The target is maltose O-acetyltransferase from Streptococcus mitis, or possibly one domain of it, and the binder is a nanobody. The site spans a short helical stretch and neighbouring strands and loops.

Target sequence: MISEYQKMIAGEVYRPSDPELRALAQASRQKQSAFNKEEDPLKWAEIIKDWFGSTGQNLYINPRLVVNYGVNIHLGENFYSNWNLTMLDVCPIRIGDNAMIGPNCQFLTPLHPLDPQERNSASLLLSEIISGLEEVSLSFLE

Starting nanobody: QVQLQESGGGLVQAGGSLRLSCAASGNISSAYNIGWYRQAPGKEREFVAAIDFFDDTNYADSVKGRFTISRDNAKNTVYLQMNSLKPEDTAVYYCASVGSAYWGQGTQVTVSS

Backbone model:
Amino acid sequence: MISEYQKMIAGEVYRPSDPELRALAQASRQKQSAFNKEEDPLKWAEIIKDWFGSTGQNLYINPRLVVNYGVNIHLGENFYSNWNLTMLDVCPIRIGDNAMIGPNCQFLTPLHPLDPQERNSASLLLSEIISGLEEVSLSFLE
Amino acid sequence: QVQLQESGGGLVQAGGSLRLSCAASGNISSAYNIGWYRQAPGKEREFVAAIDFFDDTNYADSVKGRFTISRDNAKNTVYLQMNSLKPEDTAVYYCASVGSAYWGQGTQVTVSS
């Protein structure tokens, strides 16, 4: 039996209201809020390392940061990003070593159709908007 | 790995100025993102200022408008210009490579009233 989490990261139809997914989203909102309020760059790195699926040792991400879950993000060594990074990690986002990302960049995974009842809900989170795309895509805004 | 060396500390009267230097050597590619931190006796270390790879700066509220961080890439050195110093600024000042958490040895700043 495939969990709703496994469906989500595989790009299949899933229910965002599933208790496991809600708990992951809530934990992500708490981490995201703490990160975006923090002034100390050492604490920025600590929050990310305790949150993202994997990272290298040397990383630097400027607030403001917007992600869906965080746990589906895998960063290589020496990752740098300037401000306003967006990573919509409904599906896994994998970035290799030595990436240097400018301001206002977006990494968008494909949004798969939600269960029709969930799709029509006014309470859907922005990060779970259904799209017609069926493959992972990455975009850079320079 | 990178080595960081602070200098420029000393004794100064309140209202005065000092400029601290953080010279990077060794693997300087690990010194793109440099921050200044300070620790007074009996207190936790606190963030002061940082400069990133693109020379964008960030300051703690307690030093905004008085301290300025800058970089001279030709000398692999980051500076902290401290103006309008107050007795509360008395501390050991450390520079750090914030992405990789490497620390310098520290330099004492003492502001007398």
């Amino acid at each position: 039996m495939i969990s709703e989490y496994q469906k989500m990261i595989a790009g299949e139809v899933y229910r965002p209201s599933d208790p496991e997914l809600r708990a992951l989203a809530q934990a992500s909102r708490q981490k995201q809020s703490a990160f975006n309020k923090e002034e100390d760059p050492l604490k920025w790195a600590e929050i990310i390392k305790d949150w993202f699926g994997s990272t290298g040792q040397n990383l630097y991400i400027n607030p403001r940061l917007v992600v869906n879950y965080g746990v589906n993000i895998h960063l290589g060594e020496n990752f740098y990003s300037n401000w306003n990074l967006t990573m919509l990690d409904v599906c896994p986002i994998r970035i290799g070593d030595n990436a240097m990302i400018g301001p206002n960049c977006q990494f968008l995974t494909p949004l798969h159709p939600l269960d029709p009842q969930e799709r029509n809900s006014a309470s859907l989170l922005l990060s779970e908007i259904i799209s017609g795309l069926e493959e992972v895509s990455l975009s850079f805004l320079e | 790995q990178v080595q960081l060396q602070e200098s420029g500390g000393g004794l100064v009267q309140a209202g005065g100025s000092l400029r601290l230097s953080c010279a990077a050597s060794g693997n300087i590619s690990s010194a793109y993102n440099i921050g200044w931190y300070r620790q007074a006796p009996g207190k936790e270390r606190e963030f002061v200022a940082a400069i990133d790879f693109f020379d964008d700066t960030n300051y703690a509220d307690s030093v905004k408008g008085r301290f300025t961080i800058s970089r001279d890439n030709a000398k692999n050195t980051v500076y902290l210009q401290m103006n309008s110093l107050k007795p509360e600024d008395t501390a050991v000042y450390y520079c750090a490579s914030v992405g990789s958490a490497y620390w310098g040895q520290g330099t004492q700043v003492t502001v007398s009233s």

Residues are numbered sequentially along each chain, without an antibody numbering scheme. Every structure and effect described here comes from computational prediction, with nothing measured. Each candidate is made from, and compared with, the best so far, called the working design.

The binder's Phe54, in CDR2, rests against the target's Tyr80. What is your estimate: does alanine in place of Phe54 strengthen, weaken or preserve binding?

Result: It strengthens binding, by this estimate, and joins the working design. Alanine only grazes the target's Tyr80 and Asn82, while the binder's Tyr32 gains contact with target Met100. Removing the ring may let the loops settle better.

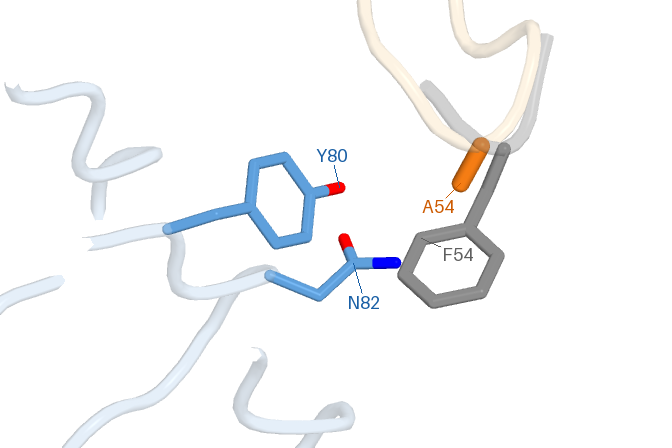
Alanine in place of Phe54 beside target Tyr80 and Asn82, with the old side chain gray, the new one orange and target residues blue. These views use one predicted model apiece and draw its polar contacts as dashes; the text follows the consensus of the predictions, so the two can differ.

In CDR3, the binder's Gly99 brushes the target's Lys49 and residues 57 to 59. What happens to binding with isoleucine in place of Gly99?

Result: Predicted binding gets weaker, so glycine stays. Isoleucine packs against the target's Tyr60 and Tyr80, but the binder's Tyr32, Tyr37 and Asp52 each lose a contact. The branched side chain probably disturbs the surrounding fit.

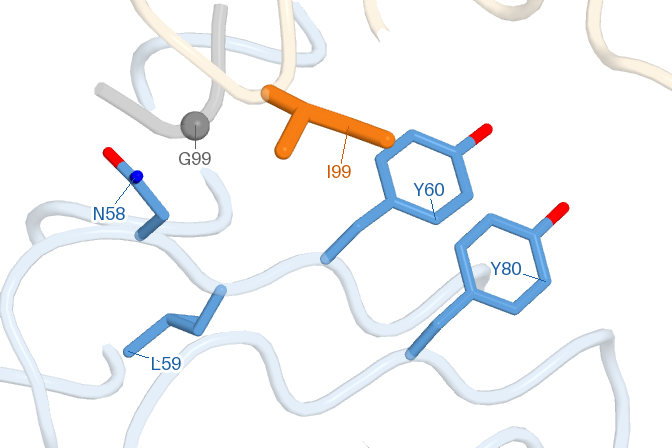
Isoleucine in place of Gly99, with target Asn58, Leu59, Tyr60 and Tyr80.

In CDR2, Asp52 packs against the target's Tyr60 and Tyr80 and hydrogen-bonds to its Asn62 and Tyr80. Binder Asp56 bonds to target Asn82 and touches Trp83, while binder Ala50 and Asn58 make only glancing contacts. How is the bound state affected by leucine in place of Ala50, phenylalanine in place of Asp52, glutamate in place of Asp56 and phenylalanine in place of Asn58?

Result: The modelled bound state is greatly destabilised, with no reliable placement, and the candidate is dropped. Losing Asp52's hydrogen bonds is a plausible cause, but the four substitutions cannot be separated.

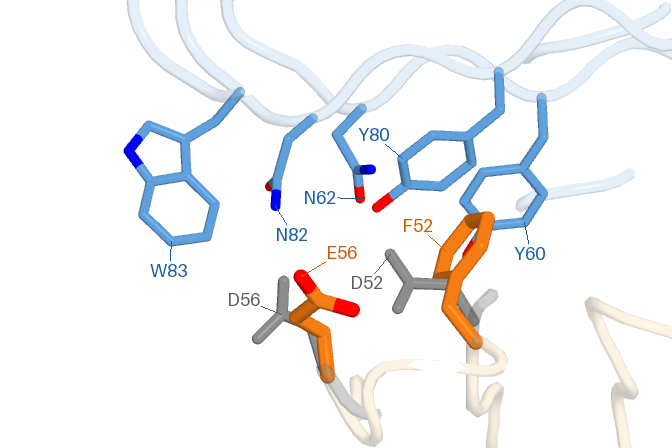
Phenylalanine in place of Asp52 and glutamate in place of Asp56, laid onto the earlier pose, with target Tyr60, Asn62, Tyr80, Asn82 and Trp83.

The binder's Val98, in CDR3, sits against the target's Pro41, Leu42 and Tyr60. Would you expect isoleucine in place of Val98 to strengthen, weaken or preserve binding?

Result: It preserves binding, by this estimate, and valine stays. Isoleucine meets the same three residues, so the extra carbon apparently adds little.

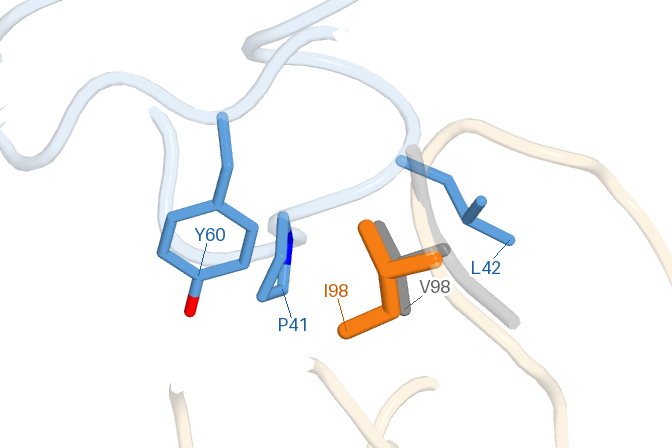
Isoleucine in place of Val98, with target Pro41, Leu42 and Tyr60.

The binder's Asn58 lies just within reach of the target's Trp44, Tyr60 and Asn62. What happens to binding with arginine in place of this asparagine?

Result: Predicted binding improves, and arginine is carried forward. It lies against the target's Trp44 and hydrogen-bonds to Asn62, as a long side chain with a polar tip can. Other contacts come and go, including a new backbone bond from binder Ser29 to target Asn58, so the gain may be partly indirect.

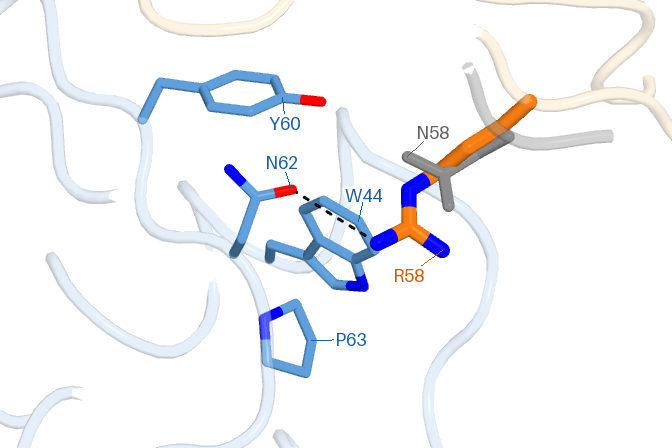
Arginine in place of binder Asn58, with target Trp44, Tyr60, Asn62 and Pro63.

The binder's Phe53 packs against target Tyr80 and Met100, its Asp56 now grazes Asn82, and its Val98 touches Pro41 and Tyr60. Its Gly99 now forms backbone hydrogen bonds with target Lys49 and Leu59. How is the bound state affected by leucine in place of Phe53, asparagine in place of Asp56, threonine in place of Val98 and serine in place of Gly99?

Result: The modelled bound state is essentially unaltered, and none is adopted. Leucine keeps its predecessor's partners, asparagine bonds to target Asn82, threonine touches Pro41 and Leu42, and serine keeps the Leu59 bond. Gains may offset losses elsewhere.

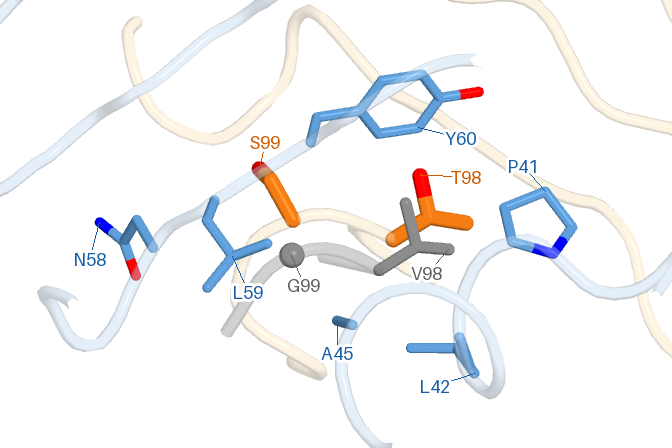
Threonine in place of Val98 and serine in place of Gly99, with target Pro41, Leu42, Ala45, Asn58, Leu59 and Tyr60.

The binder's Gly99 thus keeps its bonds to target Lys49 and Leu59. Does serine in place of Gly99, on its own, strengthen, weaken or preserve binding?

Result: It weakens binding, by this estimate, and is set aside. Serine touches the target's Tyr60, but both backbone bonds disappear. Its effect seems to depend on its neighbours, since the Leu59 bond survives in the previous candidate.

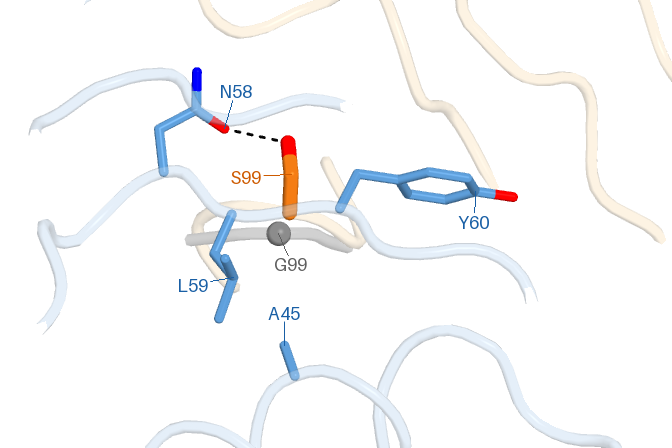
Serine in place of Gly99, with target Ala45, Asn58, Leu59 and Tyr60.

Starting from the same backbone bonds, what happens to binding with histidine in place of Gly99?

Result: Predicted binding gets much weaker, so glycine remains. Histidine packs against the target's Leu59, Tyr60 and Tyr80 and bonds to the backbone of Phe79, but the nanobody shifts and loses glycine's bonds. The new contacts apparently cannot pay for the displacement.

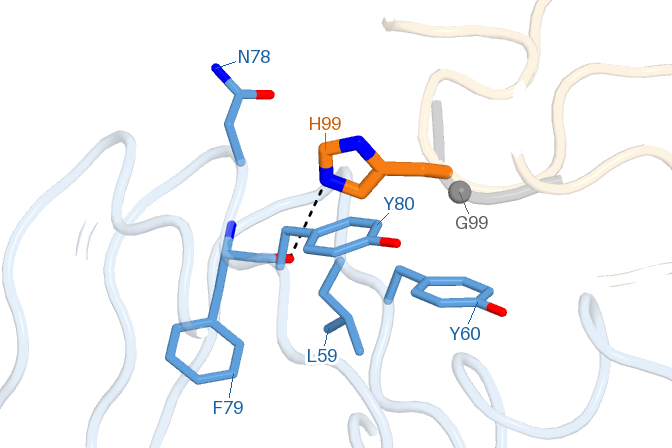
Histidine in place of Gly99, with the old binder laid onto the new pose and target Leu59, Tyr60, Asn78, Phe79 and Tyr80.

How is the bound state affected by asparagine in place of that same backbone-bonded Gly99?

Result: The modelled bound state is greatly destabilised, and the candidate is dropped. The nanobody shifts again, asparagine only skims target residues 58 to 60, and binder Asp52 loses its bond to target Tyr80. Glycine probably allows a close approach that side chains hinder.

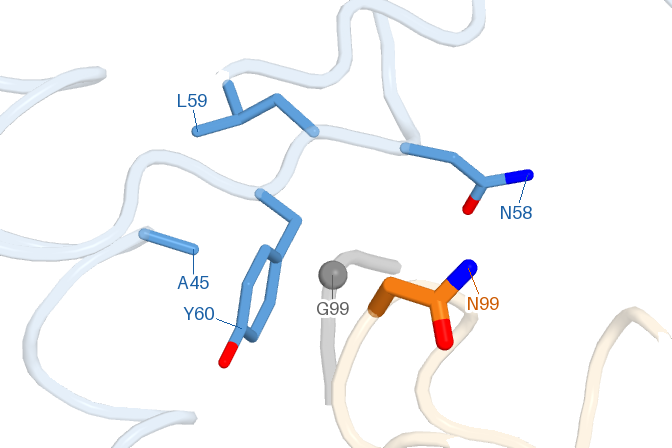
Asparagine in place of Gly99, with target Ala45, Asn58, Leu59 and Tyr60.

In CDR1, the binder's Ser29 makes a backbone hydrogen bond to the target's Asn58. Would you expect tyrosine in place of Ser29 to strengthen, weaken or preserve binding?

Result: It strengthens binding, by this estimate, and enters the working design. The bond survives, and the ring reaches the target's Asn78, Asn98 and Met100. It likely helps by covering extra surface without sacrificing existing contacts.

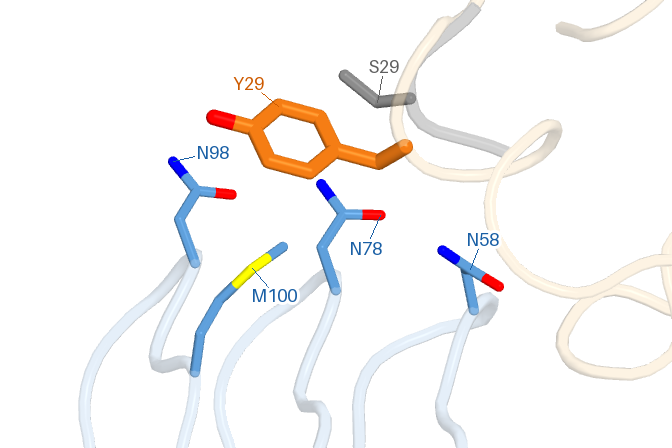
Tyrosine in place of Ser29, with target Asn58, Asn78, Asn98 and Met100.

The binder's Arg58 now rests on the target's Trp44. What happens to binding with proline in place of Arg58?

Result: Predicted binding is roughly unchanged, and arginine stays. Proline merely grazes the target's Pro41, so the Trp44 contact appears dispensable and may not explain arginine's earlier gain.

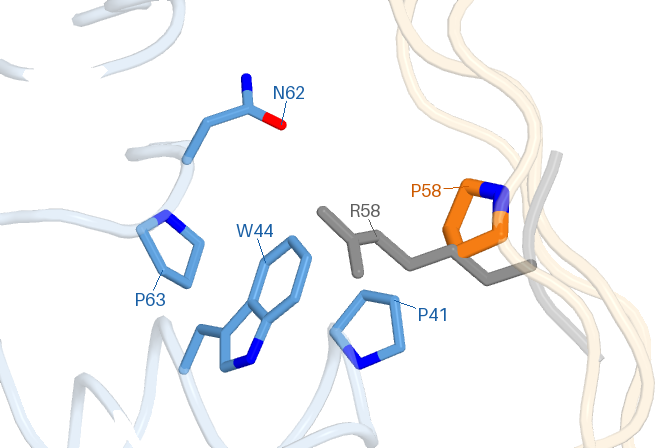
Proline in place of Arg58, with target Pro41, Trp44, Asn62 and Pro63.

The binder's Tyr29 holds its new patch, its Asp52 bonds to target Asn62 and Tyr80, its Phe53 touches Tyr80 and Met100, and its Tyr102 brushes Gln57. How is the bound state affected by asparagine in place of Tyr29, tyrosine in place of Asp52, leucine in place of Phe53 and tryptophan in place of Tyr102?

Result: The modelled bound state is greatly destabilised, with no dependable pose, and nothing is kept. Both candidates that lose their pose put a ring at binder position 52, which suggests a cause without isolating it.

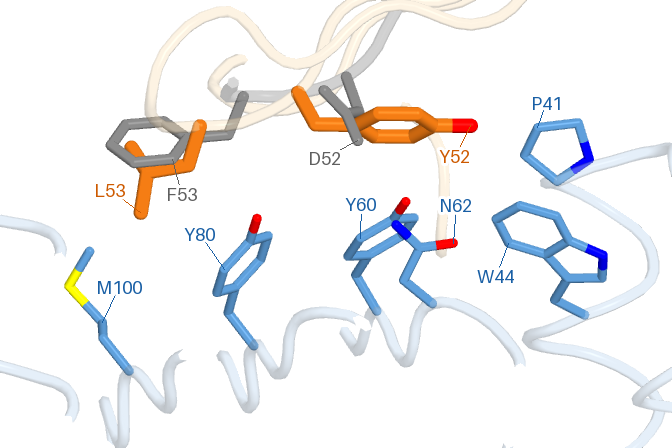
Tyrosine in place of Asp52 and leucine in place of Phe53, with target Pro41, Trp44, Tyr60, Asn62, Tyr80 and Met100.

The binder's Phe53 still contacts target Tyr80 and Met100. Does methionine in place of Phe53 strengthen, weaken or preserve binding?

Result: It preserves binding, by this estimate, and phenylalanine stays. Methionine reaches both partners, suggesting that hydrophobic packing matters more here than an aromatic ring.

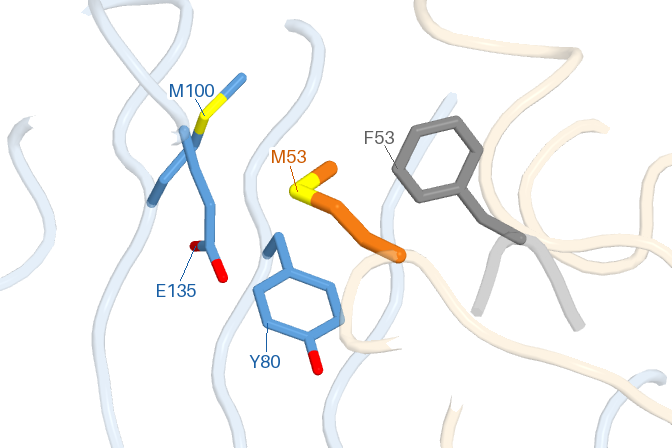
Methionine in place of Phe53, with target Tyr80, Met100 and Glu135.

In CDR3, the binder's Ser100 lies against the target's Asn58. What happens to binding with asparagine in place of Ser100?

Result: Predicted binding hardly moves, and serine stays. Asparagine makes the same contact, and its amide finds no new partner.

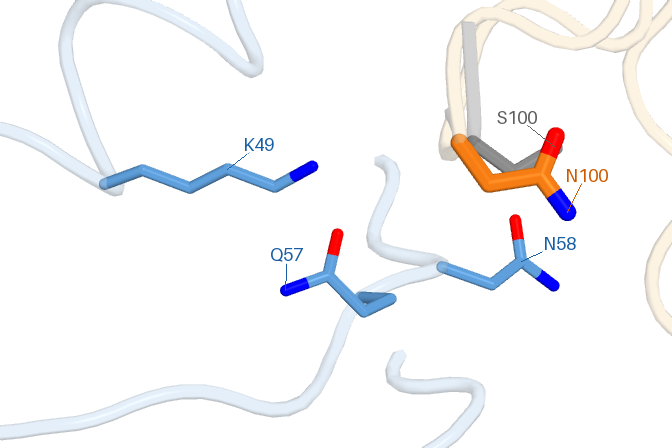
Asparagine in place of Ser100, with target Lys49, Gln57 and Asn58.

How is the bound state affected by glutamate in place of Ser100, again beside the target's Asn58?

Result: The modelled bound state is essentially unaltered, so serine remains. Glutamate keeps the contact and forms no salt bridge with the target's Lys49. The position seems tolerant of polar side chains.

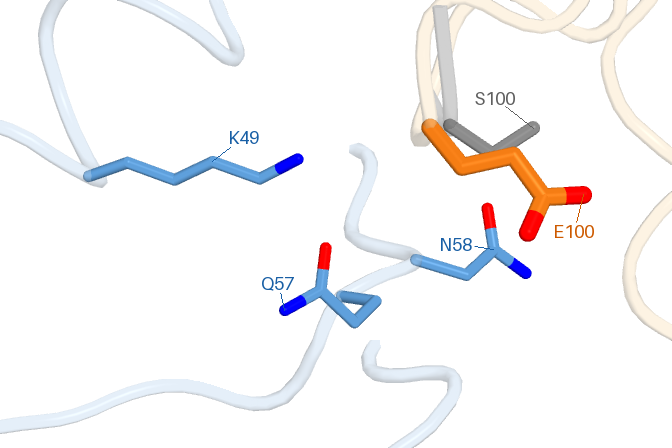
Glutamate in place of Ser100, with target Lys49, Gln57 and Asn58.

The binder's Ile28, in CDR1, has no consistent target contact. Its Phe53 touches target Tyr80 and Met100, its Ala54 grazes Tyr80 and Asn82, and its Asp56 rests on Trp83. Would you expect threonine in place of Ile28, methionine in place of Phe53, serine in place of Ala54 and asparagine in place of Asp56 to strengthen, weaken or preserve binding?

Result: Together they strengthen binding, by this estimate, and are kept. Serine hydrogen-bonds to the target's Tyr80 and Asn82, and asparagine bonds to Asn82 while still touching Trp83. Methionine keeps the same packing, and threonine makes no steady contact. The added bonds are a plausible explanation, though no single substitution can be credited.

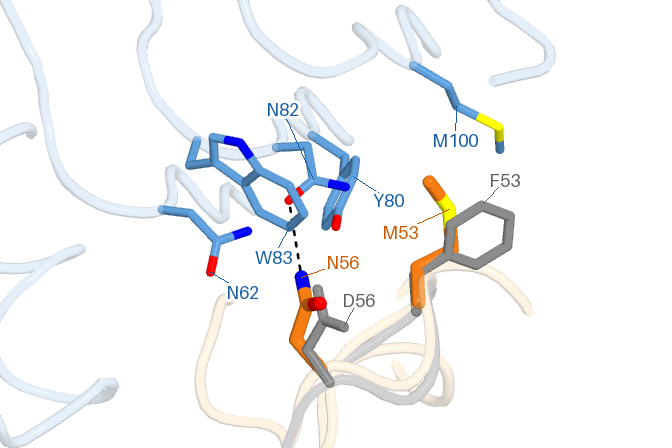
Methionine in place of Phe53 and asparagine in place of Asp56, with target Asn62, Tyr80, Asn82, Trp83 and Met100.

This candidate is the best overall, with a confidently modelled interface and far better predicted binding than the start. It carries Thr28, Tyr29, Met53, Ser54, Asn56 and Arg58.

Final nanobody: QVQLQESGGGLVQAGGSLRLSCAASGNTYSAYNIGWYRQAPGKEREFVAAIDMSDNTRYADSVKGRFTISRDNAKNTVYLQMNSLKPEDTAVYYCASVGSAYWGQGTQVTVSS

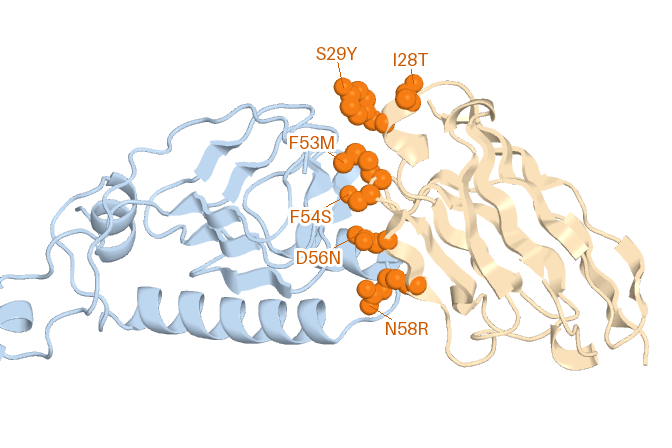
The final complex, with the target pale blue, the binder pale orange and side chains that differ from the start as orange spheres.

The predictions favor a binder that surrounds the target's Tyr60 and Tyr80, with Asp52 packing against both and bonding to target Asn62 and Tyr80. They favor tyrosine at binder position 29, a hydrophobic side chain at 53, and a small residue at 54, with Ser54 and Asn56 supplying hydrogen bonds to target Asn82. Valine or isoleucine at binder position 98 covers the target's Pro41 and Leu42, alongside framework residues Tyr37, Phe47 and Trp103. Arginine or proline serves at binder position 58, and position 100 accepts several polar residues.

Above all, the predictions favor keeping Gly99, whose backbone pairs with the target's Leu59. Avoid side chains there, even ones that add contacts, and be wary of replacing Asp52 with an aromatic ring.